Mutations in a minibinder against a Lachnospiraceae transglutaminase-like protein

A tryptophan on a largely nonpolar helix was the most distinctive residue of the binding site on the target, a transglutaminase-like domain-containing protein from Lachnospiraceae. All structures and outcomes below were computed, and none was tested experimentally.

Target sequence: MSQLQAKKNKKKSVHNRKGMSDYDRVLTAYNYLRSNCIYAYRGWQYNYANTAWGALVYGEAQCSGYARAMKALCDAIGVDCRYVHADSKASNPSHQWNQVRVGDKWCILDAQSGGFLLGSRTWKKKAGMSWDTKGLPTCNVTDYKK

Starting binder, 63 residues with two helices: MREKEREEMKETVEKLARYMLKEDAEAPSSPDHFEFFFKNPKAFLEKLIEVLKKFFEYFYKKK

A model of the two together, with the target as the first chain:
Amino acid sequence: MSQLQAKKNKKKSVHNRKGMSDYDRVLTAYNYLRSNCIYAYRGWQYNYANTAWGALVYGEAQCSGYARAMKALCDAIGVDCRYVHADSKASNPSHQWNQVRVGDKWCILDAQSGGFLLGSRTWKKKAGMSWDTKGLPTCNVTDYKK
Amino acid sequence: MREKEREEMKETVEKLARYMLKEDAEAPSSPDHFEFFFKNPKAFLEKLIEVLKKFFEYFYKKK
Repeated sequence: MSQLQAKKNKKKSVHNRKGMSDYDRVLTAYNYLRSNCIYAYRGWQYNYANTAWGALVYGEAQCSGYARAMKALCDAIGVDCRYVHADSKASNPSHQWNQVRVGDKWCILDAQSGGFLLGSRTWKKKAGMSWDTKGLPTCNVTDYKK
Repeated sequence: MREKEREEMKETVEKLARYMLKEDAEAPSSPDHFEFFFKNPKAFLEKLIEVLKKFFEYFYKKK
């Protein structure tokens, strides 16, 4: 087992006392990242643009940096979160985002583009995304409704 | 009570920051990625710790 899994378990235990729902936790981290990071238009050439440090400290990142930062923030606040990378059939094959668990539902989360708790249908139809779901939890088909 | 919570948060933040930098250093990147993380690792860690403290303060102020 990895050190990551042990850290996640410990952090979840520490933060459960806050009394926040998964929805509120995700929304808080999402808003924080979007308020403190802007897109790095010079692309992947930045040596920090694909890192959580680039998104959180420098404040400029590509989609991969946003996704890594969101994963790190979710880990810190006890929300299950996964990386997702587009495949070659996507409108943007280099795009990366997250799937996050809110209650018992897994939804699309893309802090860079502003996708908040979207279903797989929306992500495929409106964003033109395509990805390999092997090894990923099943994403909700419809957008999250609170 | 609040001072104890701040001390526990400090330990959590530092461990998280070190973990994040390890993950970032292993990310696929341009040739400059190694220079970025190896030239000044202490300064990178300190800035990340500072940001994570701000995030937790923001997070704990919600509701």

Each candidate was made from the best design so far and compared with it. Mutations always refer to the binder.

1. H33N and K47I changed helix 2, where H33 hydrogen-bonded to the backbone of target N47 and touched T51, and K47 lay against target V57. The predicted consequence for complex formation was a loss. The candidate could not be placed reliably on the target, so neither mutation could be singled out. Both were dropped.

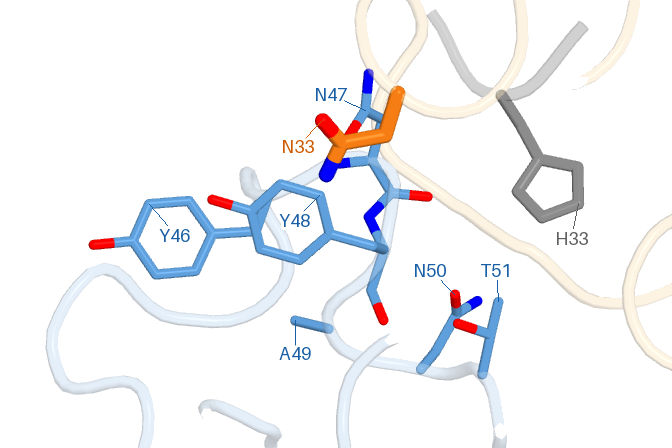
H33N near target N47 and T51, overlaid on the earlier pose, with the old side chain gray, the new one orange and target residues blue. In every panel, a dashed line is a polar contact in that particular model; only those that persist from model to model count as bonds in the text.

2. Y19K replaced a helix 1 tyrosine that had no consistent target contact. Predicted association was favored over the best design so far, and the mutation was kept. K19 formed a salt bridge with target D75, which probably outweighed repulsion from the nearby target K71.

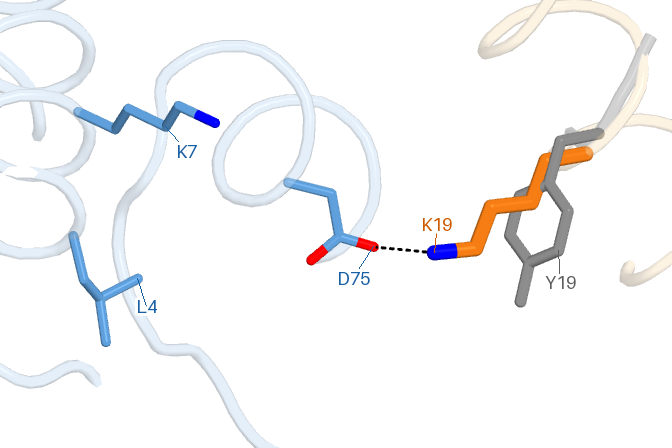
Y19K with target L4, K7 and D75.

3. A27K and Y60R altered a helix 1 alanine that grazed target R68 and a helix 2 tyrosine that lay against target R17 and K18. The prediction was a setback, and both were discarded. K27 reached target N50, while R60 only brushed R17. Losing the ring or adding positive charge near basic target residues could have been responsible.

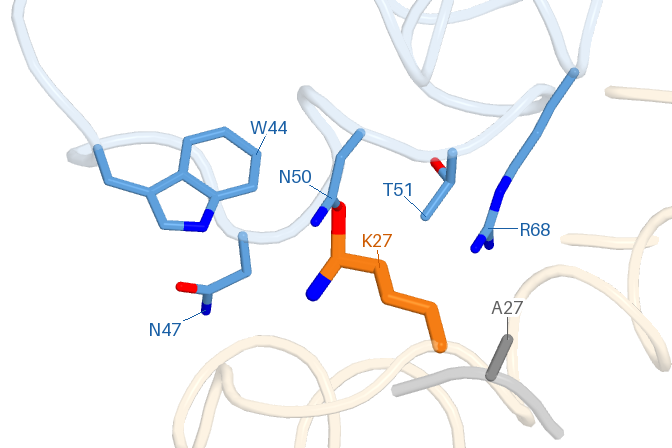
A27K with target N50, T51 and R68.

4. M20Y and K63Q changed a helix 1 methionine touching target L56 and A72, and the terminal lysine, which grazed target K18. The modelled effect on complex formation was a gain, and both were retained. Y20 rested against target K71, A72 and D75 and hydrogen-bonded to K71 and D75, while Q63 met target K18 and M20. Tyrosine plausibly suited this partly charged surface, although removing a positive charge beside K18 may also have helped.

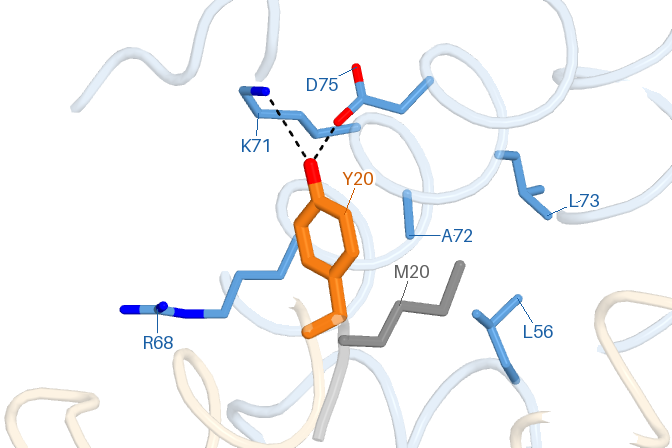
M20Y with target L56, K71, A72 and D75.

5. F59E and Y60Q removed adjacent rings from helix 2. F59 had covered target M20, R25, T28 and I77, and Y60 had touched target K18. Predicted association was strongly disfavored, and the pair was rejected. E59 formed a salt bridge with R25 but lost target M20, and Q60 found no lasting partner. The ion pair apparently could not replace the aromatic packing.

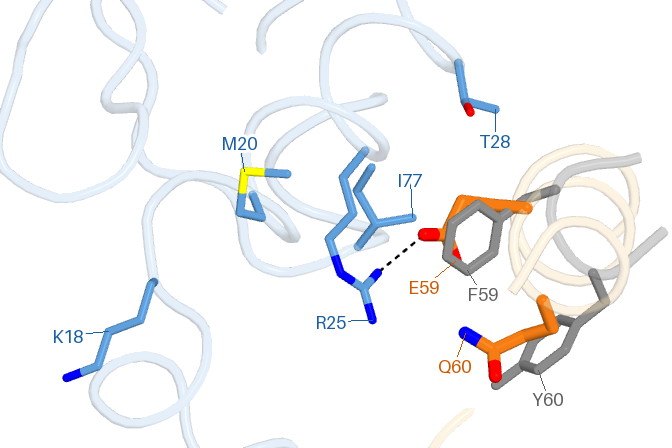
F59E and Y60Q with target K18, M20, R25, T28 and I77.

6. R2T changed a residue near the N-terminus that had no persistent target contact. The computed result was an improvement, and it was carried forward. T2 had no such contact either, so the interface offered no explanation.

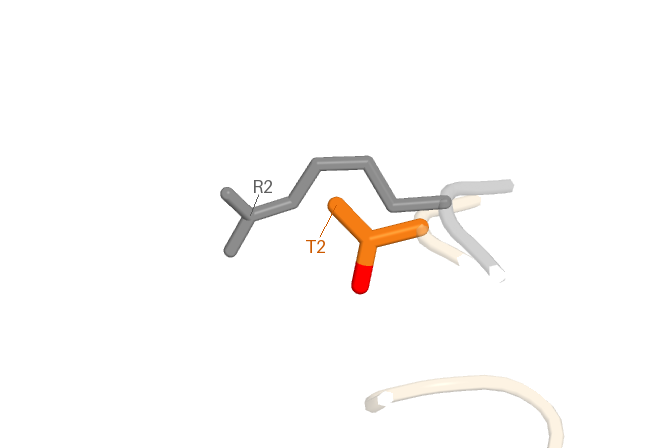
R2T, with no target residue close enough to be drawn.

7. K47M replaced the helix 2 lysine lying against target V57. The predicted effect on the complex was a loss, and the lysine stayed. M47 touched both target W53 and V57, so the contacts did not account for the result. Lysine may have suited a partly exposed position by pairing a nonpolar stem with a charged tip.

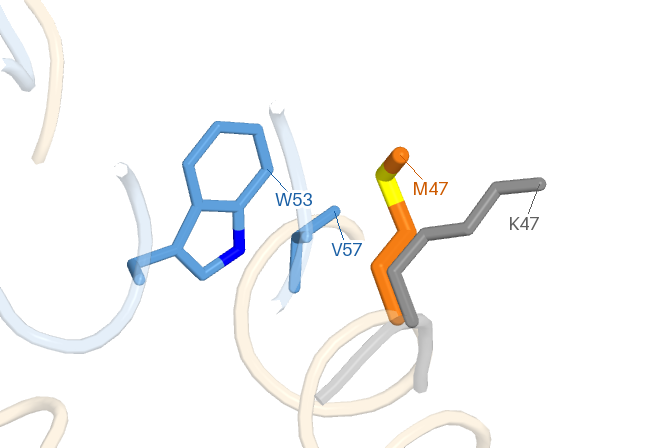
K47M with target W53 and V57.

8. T12I and L16V changed helix 1, where T12 had no regular partner and L16 touched target D75 and A76. Association was predicted to be favored, and both were adopted. I12 settled against target H15 and A76, V16 added target A72, and binder E5, E8 and F56 engaged target V14. Together the branched side chains probably fitted the small alanines well and extended the interface.

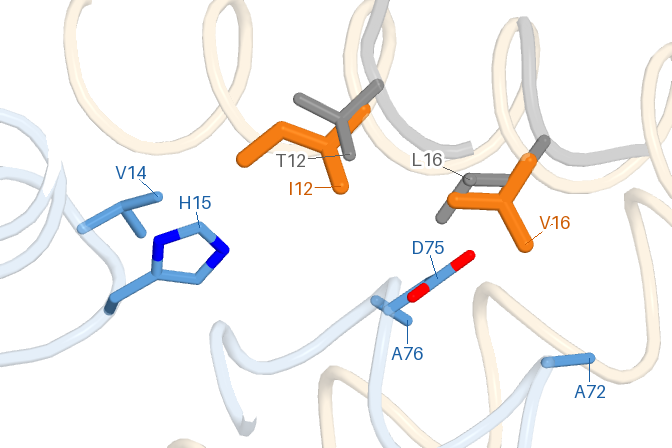
T12I and L16V with target V14, H15, A72, D75 and A76.

9. A27V enlarged the helix 1 alanine that lightly touched target N50 and R68. The change was computed to be neutral and was not kept. V27 lay against R68, but binder P28 lost its backbone hydrogen bond to N50, and the two effects may have cancelled.

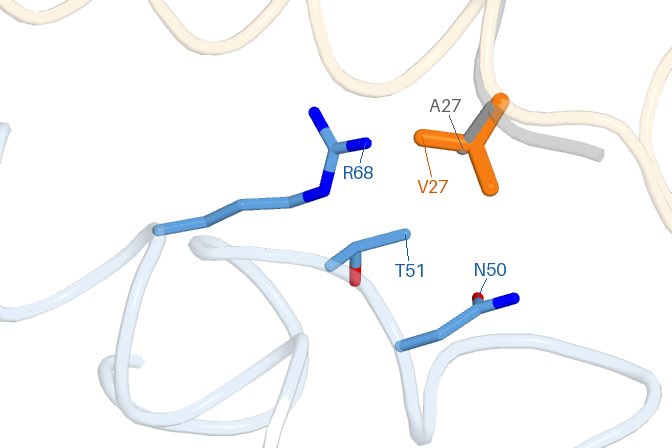
A27V with target N50, T51 and R68.

10. V16I, H33N and F55L were combined. V16 had touched target A72, D75 and A76, H33 had hydrogen-bonded to the target N47 backbone, and F55, in helix 2, had sat among target T28, A29, Y32, L73 and I77. The predicted consequence was a large loss, and all were dropped. No reliable binding arrangement emerged. H33N, shared with candidate 1, was one suspect and the missing ring another, but neither was isolated.

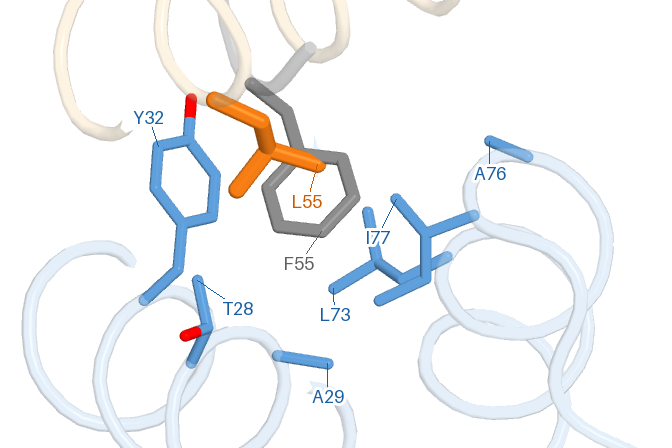
F55L, overlaid on the earlier pose, with target A29, Y32, L73 and I77.

11. P28L and H33A removed backbone-mediated hydrogen bonds from the binder's connecting loop to target N50 and from helix 2 to target N47. Predicted association was on par with the best design so far, which stood. L28 touched target T51 and A33 still touched N47, so nonpolar contact may have compensated. The histidine was evidently dispensable in this setting.

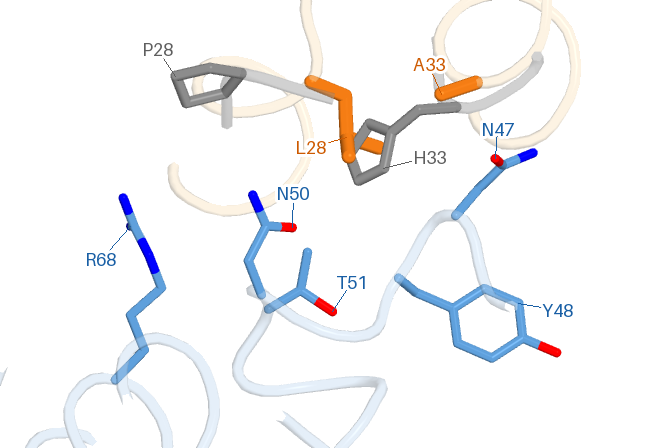
P28L and H33A with target N47, Y48, N50 and T51.

12. A27Y and L48V enlarged the alanine near target N50 and R68 and shortened a helix 2 leucine touching target L56 and V57. The prediction was a large setback, and both were rejected. Y27 met R68, while V48 touched target W53 instead of its former partners, and binder F44 lost a backbone hydrogen bond to W53. Poorer filling at 48 or crowding at 27 may have shifted the binder.

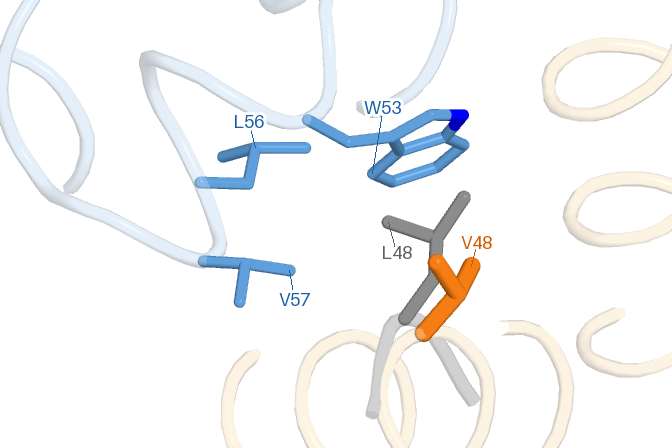
L48V with target W53, L56 and V57.

13. F55I alone replaced the ring lodged among target T28, A29, Y32, L73 and I77. The modelled effect on complex formation was a large loss, so F55 remained. I55 retained only L73, and distant hydrogen bonds to target N47 and N50 disappeared. An aliphatic side chain was probably too small to span this pocket, consistent with candidate 10.

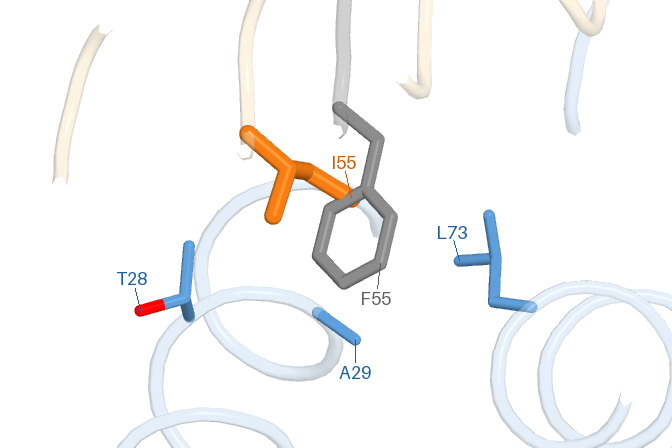
F55I, with the earlier binder overlaid on the new pose, and target T28, A29 and L73.

14. K15R and P28L changed a helix 1 lysine without a stable partner and the loop proline whose backbone bonded to target N50. Predicted association was about equal to that of the best design so far, and neither was kept. R15 formed a salt bridge with target D75, and L28 touched target T51. D75 was already engaged by binder K19 and Y20, so another partner may have added little.

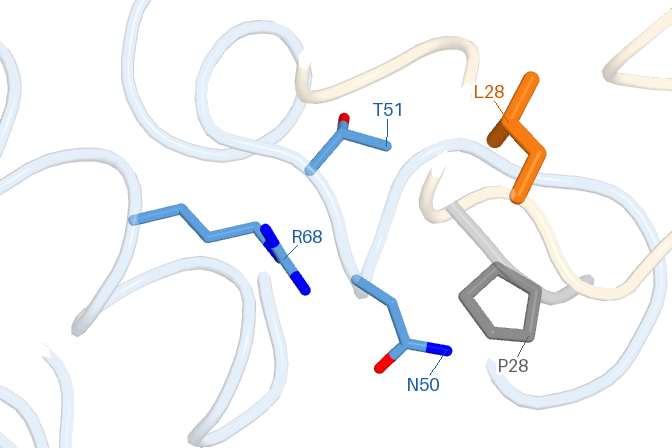
P28L with target N50, T51 and R68.

15. A27V and K62Q altered the alanine near target N50 and R68 and a helix 2 lysine that grazed target M20 and T28. The computed result was neutral, and the pair was set aside. V27 met R68 and Q62 met T28, but hydrogen bonds to target N50 and V14 were lost, suggesting an even exchange at the edges.

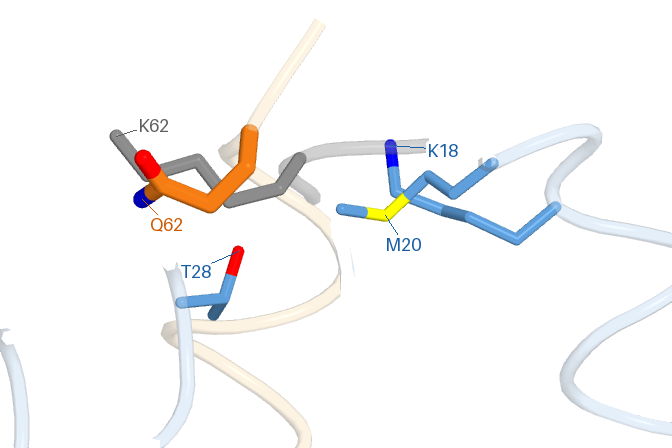
K62Q with target K18, M20 and T28.

16. P28L, H33A and P41E changed the residues bonded to target N50 and N47, along with a helix 2 proline that had no sustained target contact. The predicted consequence was a gain, and all were kept. L28, A33 and binder F44 gathered around target Y48, A33 made a backbone hydrogen bond to it, and the binder A27 backbone bonded to N50. E41 found no partner, yet it alone distinguished this candidate from candidate 11. Removing the proline may have let helix 2 settle differently.

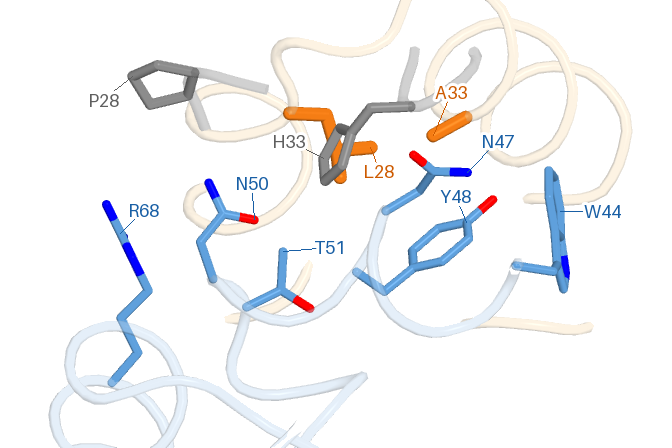
P28L and H33A with target N47, Y48, N50 and T51.

Candidate 16 was the best design overall, with a confidently modelled interface and predicted binding far better than at the start. It carried R2T, T12I, L16V, Y19K, M20Y, P28L, H33A, P41E and K63Q.

Final sequence: MTEKEREEMKEIVEKVARKYLKEDAEALSSPDAFEFFFKNEKAFLEKLIEVLKKFFEYFYKKQ

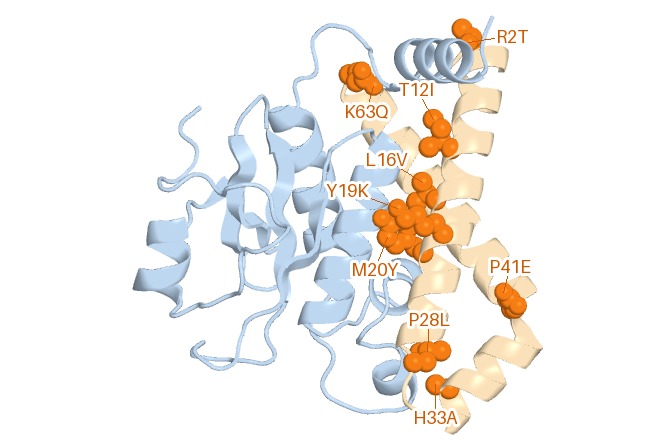
The final complex, with the target pale blue, the binder pale orange and side chains differing from the start as orange spheres.

The predictions favored a binder with an aromatic and aliphatic core. The clearest requirement was phenylalanine at binder position 55, spanning the pocket of target T28, A29, Y32, L73 and I77. Paired mutations also supported keeping the rings at 59 and 60, and L48, which joined binder L21, F44 and V51 over target W53, L56 and V57. On helix 1, the models favored branched nonpolar residues at 12 and 16 against target A72 and A76, and lysine at 19 and tyrosine at 20 beside target D75. Leucine at 28 and alanine at 33, near target Y48, brought a predicted gain only alongside glutamate at 41.

The predictions argued against shrinking F55, trading aromatic packing for a salt bridge, or replacing K47 with a nonpolar residue. Asparagine at 33 and lysine or tyrosine at 27 appeared only in disfavored combinations and remained suspect. Extra peripheral contacts often brought no predicted benefit.